User: What surface does this nanobody cover on its target, a bacterial four helix bundle protein?

Target sequence: MDMVVQIYQLSTAFPNSEIYRLTSQITRAASSVPANIAEGHARGTTKIDFAHFLAIAKGSLMETETFLMLAVRLNNLTPEQANPTLSLITEISKMLTSLRYRILNN

Starting nanobody: EVQLAESGGGLVEPGGSLRLSCAASGRTSDIVASGWGRQAPGKQRELVATILSVGLTTYVDSVKGRFTISRDNAKNTVYLQMNSLKPEDTAVYYCNAFWIANPEYLATSWGQGTQVTVSS

Structure prediction before any mutation:
């Protein structure tokens, strides 16, 4: 949730010309991360099913990272504005990978 | 096996707050996700908040910004702080744990439920 809030806050700095392209894509990708985690928990039947939803969540997280780096390359954000959120994305990626590994190997 | 005990429900006026607690016992180190579900009269139980063992949290849209899930690992207890309560939040709230039962399967444990009633 904190990552998604940060992405929404950062997107407010985007110029109006980018509002539908970059804002729409990055907020959709970021919101999919918690949505897939919730779906995996709610469906909760097998290790493979839960691991699958965690993998989808990680994919959406990496998509969010790509769009955030693009925003920096387009000068919509400075690296200093983006770096705290990029660091949080890295930590979440490590958490999802660790949890998925534990589920599949136990 | 993971066993769960809820507490903290009650009657509250709209706009009020409650804090639910869920104490876990048994194979608590095998828990991969915990959460809260609720079941309103005549409706199916729905999961409203999740906390993964690694600390990540999620919420359904209807409670975002009002409900906060948290965990105290030393006490094996998961909390749901419910603020700005509305009559539509009236339900039996169930604690939930998703845990590794054996090499192939995850199992789900549910508590007995605690009633939350929001009425004027």
């Amino acid at each position: 949730m904190d990552m998604v809030v940060q992405i929404y806050q950062l997107s407010t700095a985007f110029p109006n010309s980018e509002i539908y392209r970059l804002t729409s894509q990055i907020t959709r990708a970021a919101s999919s991360v918690p949505a897939n985690i919730a779906e995996g928990h709610a469906r909760g039947t097998t290790k493979i099913d839960f691991a699958h939803f965690l993998a989808i969540a990680k994919g959406s997280l990496m998509e969010t990272e790509t769009f955030l780096m693009l925003a920096v390359r387009l000068n919509n954000l400075t690296p200093e504005q983006a770096n705290p959120t990029l660091s949080l994305i890295t930590e979440i990626s490590k958490m999802l990978t660790s949890l998925r590994y534990r589920i599949l190997n136990n | 096996e993971v066993q769960l005990a809820e507490s903290g429900g009650g009657l509250v006026e709209p706009g009020g707050s409650l804090r639910l607690s869920c104490a876990a016992s048994g194979r608590t180190s095998d828990i991969v996700a915990s959460g809260w579900g609720r079941q309103a009269p005549g409706k199916q139980r729905e999961l409203v908040a999740t906390i993964l063992s690694v600390g990540l949290t999620t919420y359904v849209d209807s409670v975002k910004g009002r409900f906060t899930i948290s965990r105290d690992n030393a006490k094996n207890t998961v909390y749901l702080q419910m603020n700005s309560l509305k009559p539509e939040d009236t339900a039996v709230y169930y604690c939930n744990a998703f845990w590794i039962a054996n090499p192939e399967y995850l199992a789900t444990s549910w508590g007995q439920g605690t009633q939350v009633t929001v009425s004027s």

Reply: It covers a helical face and an adjoining loop. The target offers a hydrophobic patch including I37, F50, M95 and L99, the polar side chains H41, K47 and R102, and the loop G44 to T46. Numbering is sequential along each chain, without an antibody scheme. All structures and binding effects here are computed estimates that only experiments could confirm.

User: What does T57->A do in the nanobody's CDR2?

Reply: Predicted affinity is essentially unchanged. T57 only grazes target M1, and alanine makes no steady contact. Elsewhere, binder E104 and L106 gain backbone hydrogen bonds with target K47 and T45, while binder K64 leaves M1. The starting design remains the running best.

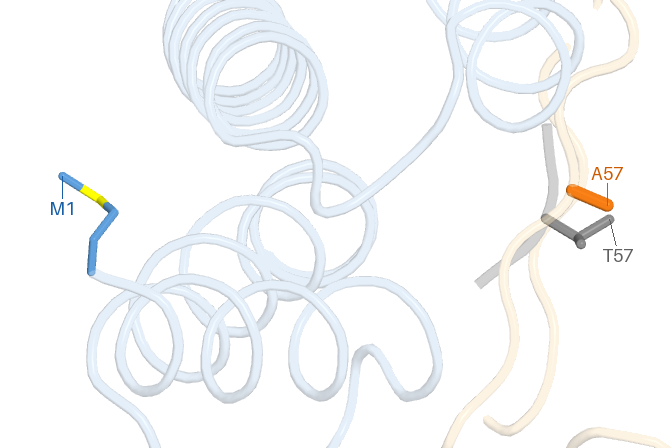
T57->A near target M1, with the old side chain gray, the new one orange and target residues blue. The close-ups each come from a single predicted structure, whose polar contacts are dashed; the description keeps to bonds found in a majority of the models.

User: And E104->D, in CDR3?

Reply: It ranks about the same and is not kept. Both acidic residues only brush target K47, so shortening the side chain probably has little to disturb.

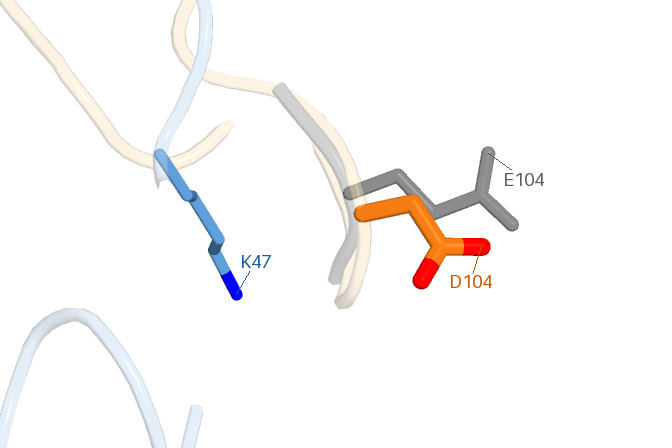
E104->D beside target K47.

User: How does T108->I fare in the same loop?

Reply: Computed binding goes down. T108 lies just within reach of target G44, and the isoleucine variant cannot be placed reliably. A larger, nonpolar residue may suit this edge poorly, though so faint a contact explains little.

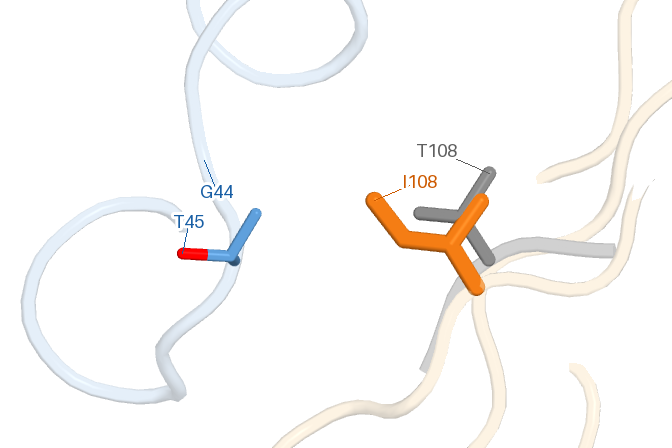
T108->I with target G44 and T45.

User: What about S34->H/L52->G/I100->K, one edit in each CDR?

Reply: This variant is expected to be a weaker binder. Originally S34 skims target H41, L52 rests against target I37 and L99, and I100 meets target N106. The new binding mode is uncertain. Glycine would remove hydrophobic packing, but the three edits cannot be judged separately.

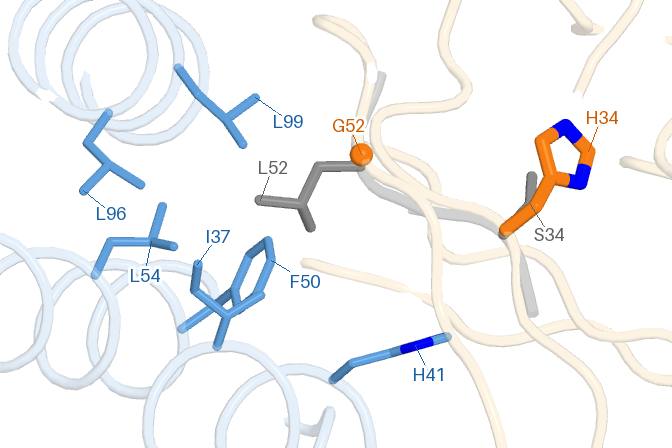
L52->G and S34->H, overlaid on the earlier pose, with target I37, H41, F50, L54, L96 and L99.

User: What happens with T50->H in CDR2?

Reply: The edit is predicted to destabilize the complex. T50 both hydrogen-bonds to target H41 and sits against it. Histidine can also form hydrogen bonds, but its ring probably needs more room than the compact threonine, and no dependable pose emerges.

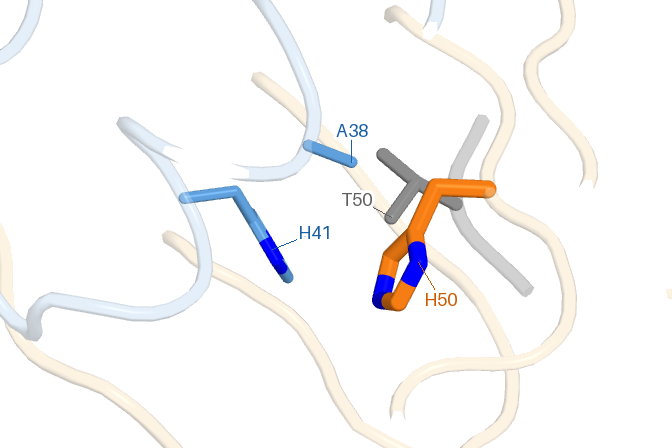
T50->H near target A38 and H41.

User: How about V32->W in CDR1?

Reply: Predicted affinity falls. V32 nestles against target F50 and L99, whereas the tryptophan variant has no clear placement. Both side chains are hydrophobic, so size or shape is the likelier problem.

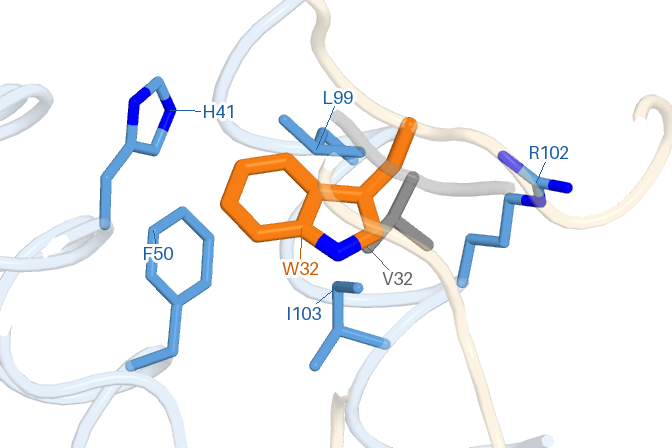
V32->W among target H41, F50, L99, R102 and I103.

User: What does N102->I do in CDR3?

Reply: It ranks worse. N102 hydrogen-bonds to target K47 through its backbone, and with isoleucine the docking is unresolved. A branched side chain might alter the loop's shape, but the contacts do not establish a cause.

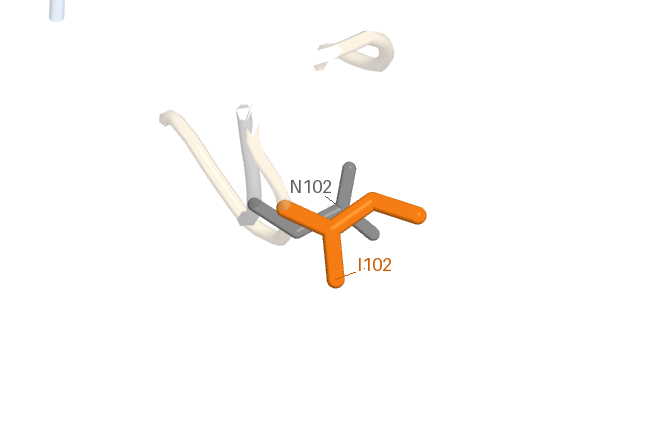
N102->I, with no target residue close enough to be drawn.

User: And I100->Y, nearby?

Reply: Computed binding drops. I100 leans on target N106, at the end of the chain, and the tyrosine variant finds no convincing position. The earlier variant with lysine here also lost ground, so isoleucine may fit better than longer side chains, although that variant had other edits.

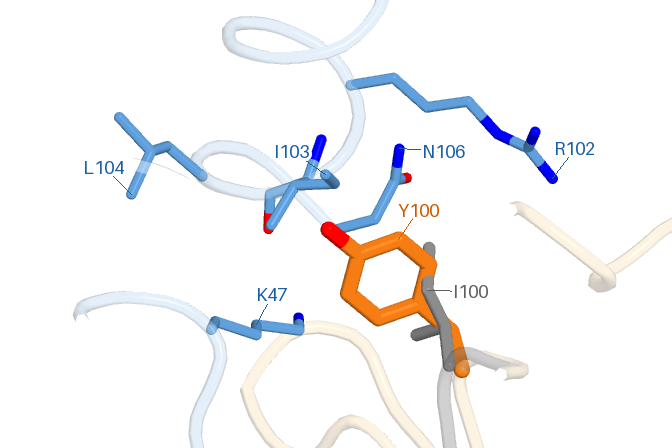
I100->Y, overlaid on the earlier pose, with target K47, R102, I103, L104 and N106.

User: What about P103->E, also in CDR3?

Reply: Predicted affinity rises, and this variant becomes the running best. Glutamate retains proline's backbone hydrogen bond to target K47, and binder E104 gains a backbone-to-backbone bond with the same lysine. Replacing the rigid proline may let the loop settle against the target. The negative charge could also suit K47, though no salt bridge is seen.

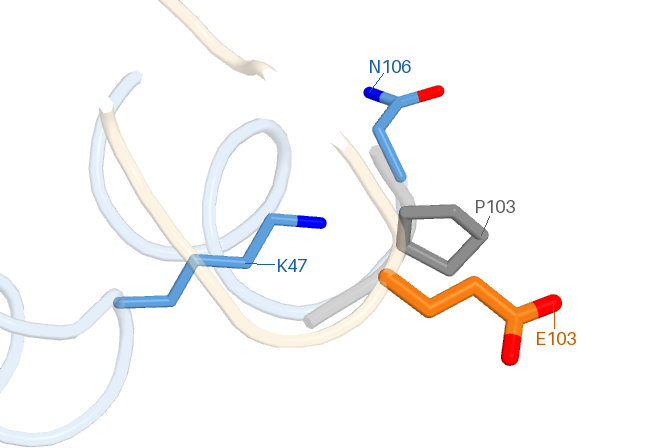
P103->E with target K47 and N106.

User: With that carried forward, how does I31->W/A33->Y/V54->Y fare?

Reply: It is expected to be a much weaker binder. In the running best, I31 bonds through its backbone to target R102, A33 sits against target H41, and V54 covers target M95 and L99. With three large aromatic residues there, the pose is unreliable. Crowding is plausible, but no single edit can be blamed.

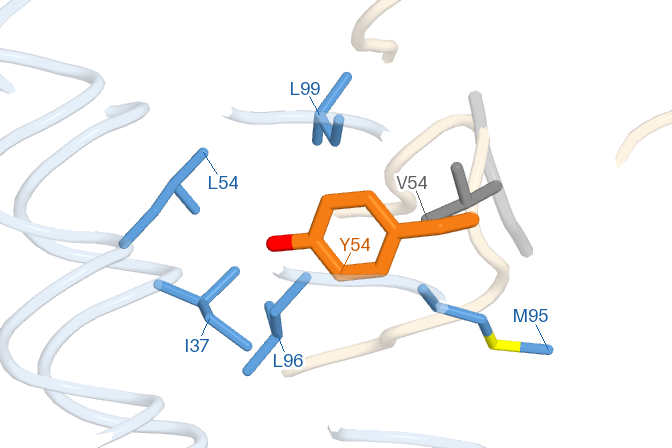
V54->Y, overlaid on the earlier pose, with target I37, L54, M95, L96 and L99.

User: What does S53->K do in CDR2?

Reply: Computed binding goes down sharply. S53 hydrogen-bonds to target R102 in the running best, while the lysine variant cannot be positioned with confidence. It likely trades a small hydrogen-bond acceptor for a long, positive side chain that arginine repels.

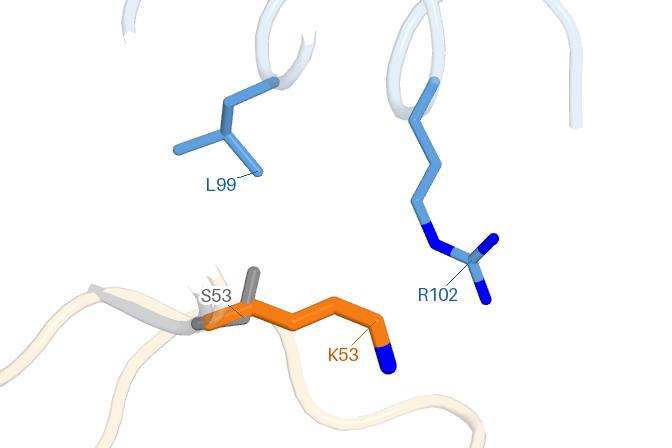
S53->K beside target L99 and R102.

User: And G35->R/L56->A/N96->G, spread over the three CDRs?

Reply: That ranks far worse. Beforehand, G35 lies at the fringe of target H41, L56 contacts target I92, M95 and L96, and N96 hydrogen-bonds to H41. No trustworthy arrangement replaces these. Added bulk, reduced hydrophobic packing and the missing polar side chain could each contribute.

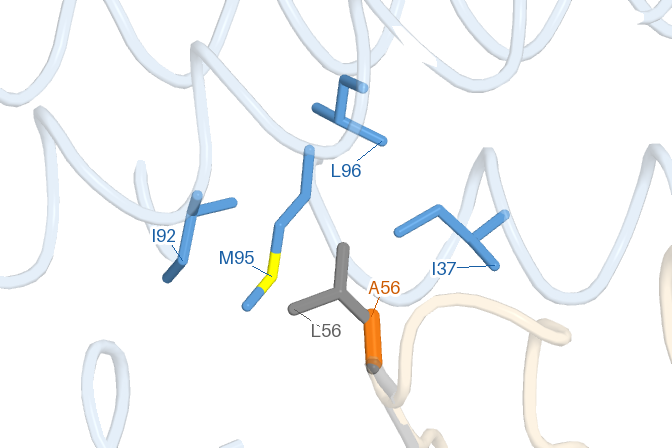
L56->A, overlaid on the earlier pose, with target I37, I92, M95 and L96.

User: What about V54->A by itself?

Reply: Predicted affinity falls steeply. Valine touches both target M95 and L99, but alanine reaches only M95, probably leaving the hydrophobic patch underfilled. Together with the earlier tyrosine variant, which had other edits too, this suggests a preference for a medium-sized aliphatic residue.

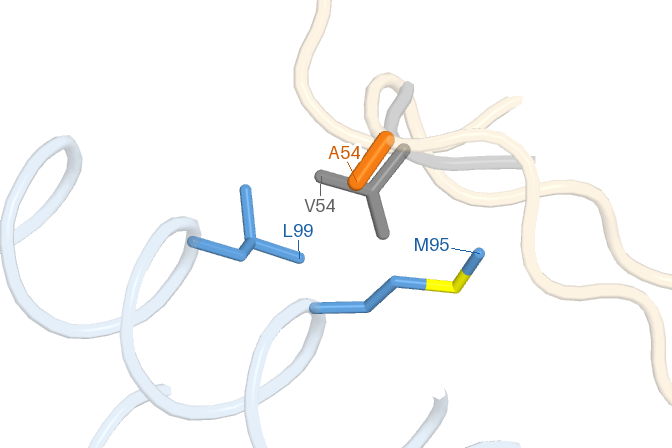
V54->A against target M95 and L99.

User: How does T57->A/F98->L/E104->D fare?

Reply: Computed binding goes up, making this the running best, with P103->E retained. In CDR3, L98 meets target H41, G44 and F50 just as phenylalanine did, and D104 keeps the backbone bond with target K47. A57 still only grazes target M1. Binder L56 shifts from target M95 to I37, and binder N102 loses its bond to K47.

Leucine may fit the space more comfortably, since the other two edits were neutral individually. However, those comparisons preceded P103->E, and F98->L is not tested alone, so the gain belongs to the combination.

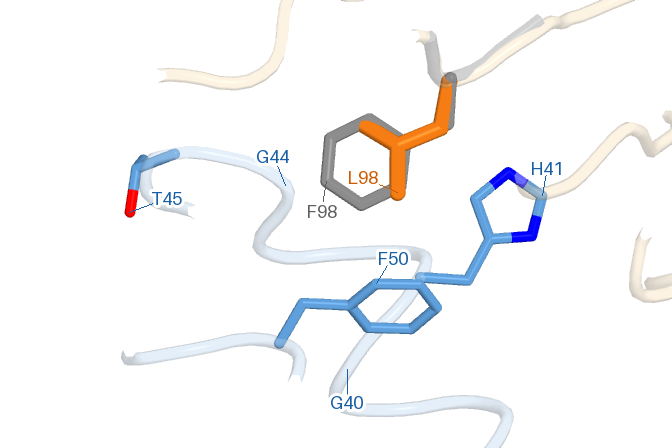
F98->L among target G40, H41, G44, T45 and F50.

User: From there, what does L106->F do in CDR3?

Reply: It is predicted to destabilize the complex substantially. L106 lies against target T46, K47 and F50 and shares a backbone hydrogen bond with target T45. Phenylalanine keeps all of this and adds target G44 and I103. Binder N102 regains its bond to K47, but binder Y59 and K64 leave target M1. The ring may shift the nanobody unfavorably, so extra contacts need not mean a better fit.

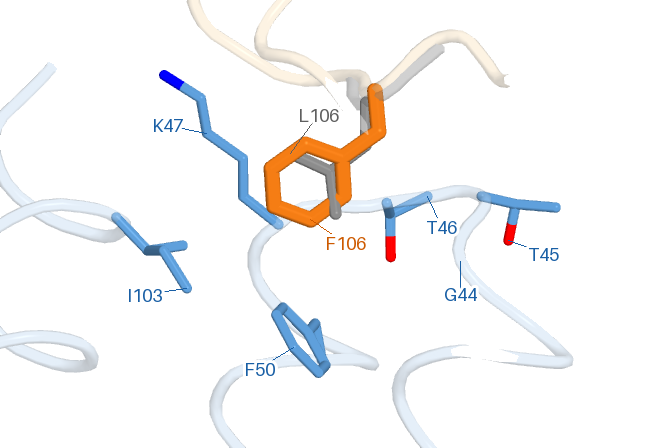
L106->F with target G44, T45, T46, K47, F50 and I103.

User: And N96->S, at the base of that loop?

Reply: A weaker binder is expected. Serine hydrogen-bonds to target H41 as asparagine does, and binder N102 recovers its bond to target K47, so the contacts do not explain the decline. Asparagine may fill the space better, which would also fit the earlier variant containing glycine here.

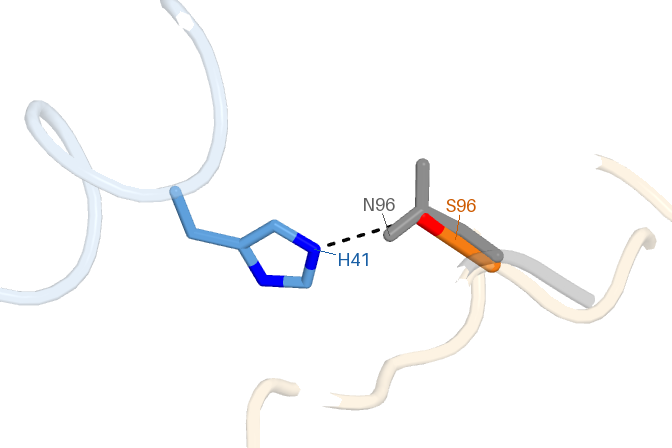
N96->S beside target H41.

User: What happens with A33->V in CDR1?

Reply: The variant ranks worse. Valine keeps alanine's contact with target H41 and reaches target F50, but binder V32 loses F50. Binder Y59 and K64 also leave target M1, which binder L56 now touches. Extra bulk seems to displace neighboring contacts, consistent with the earlier variant containing tyrosine here.

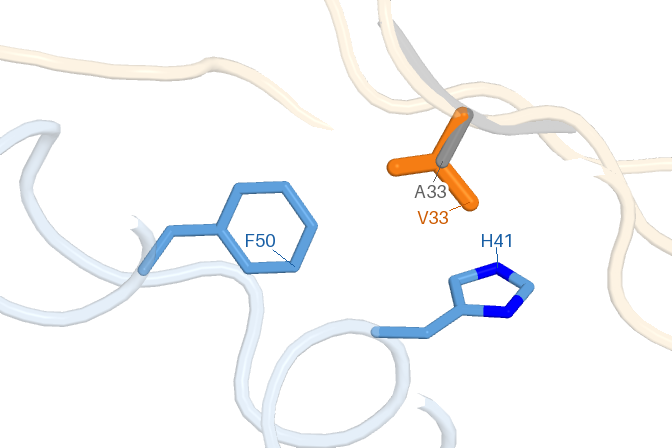
A33->V with target H41 and F50.

User: What about T58->Y in CDR2?

Reply: Computed binding goes down a long way. Threonine sits against target P34 and I37, while tyrosine keeps P34 but exchanges I37 for A38. Binder L56 also leaves I37 for target M95, binder Y59 loses target M1, and binder N102 regains its bond to target K47. The large ring probably prevents CDR2 from seating closely over I37.

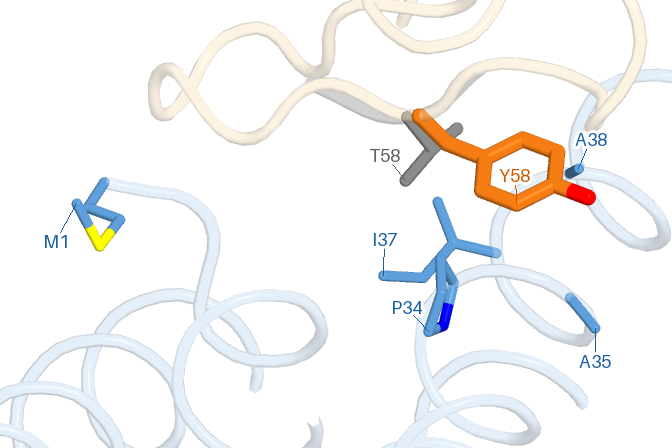
T58->Y with target M1, P34, A35, I37 and A38.

User: Which design is best overall?

Reply: The one carrying T57->A/F98->L/P103->E/E104->D. It ranks far better than the starting nanobody, and its predicted interface is moderately confident.

Final sequence: EVQLAESGGGLVEPGGSLRLSCAASGRTSDIVASGWGRQAPGKQRELVATILSVGLATYVDSVKGRFTISRDNAKNTVYLQMNSLKPEDTAVYYCNALWIANEDYLATSWGQGTQVTVSS

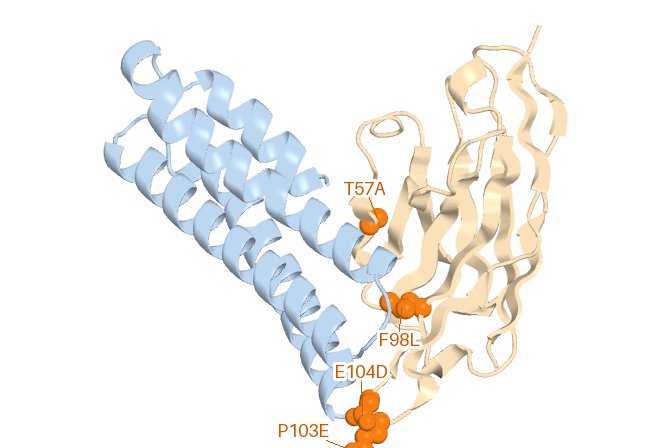
The final complex, with the target pale blue, the binder pale orange and side chains that differ from the start as orange spheres.

User: So what does this target want from a binder?

Reply: The predictions favor modest aliphatic side chains over the target's hydrophobic patch: binder V32 on F50, L99 and I103, binder L52 and V54 across I37, M95 and L99, and binder L56 on I37 and I92. A compact threonine at binder position 58 suits target P34 and I37.

Around target H41, they favor hydrogen bonds from binder T50 and N96, with a small A33 and a hydrophobic L98 alongside. Target R102 pairs with binder S53 and the CDR1 backbone. Target T45 and K47 take backbone hydrogen bonds from CDR3, where glutamate is preferred to proline at 103 and leucine to phenylalanine at 106. Binder positions 57 and 104 tolerate the small changes tried.

The predictions argue against larger side chains at binder positions 32, 33, 50, 58, 100 and 106, isoleucine at 102 or 108, smaller residues at 54 or 96, and a positive charge facing target R102.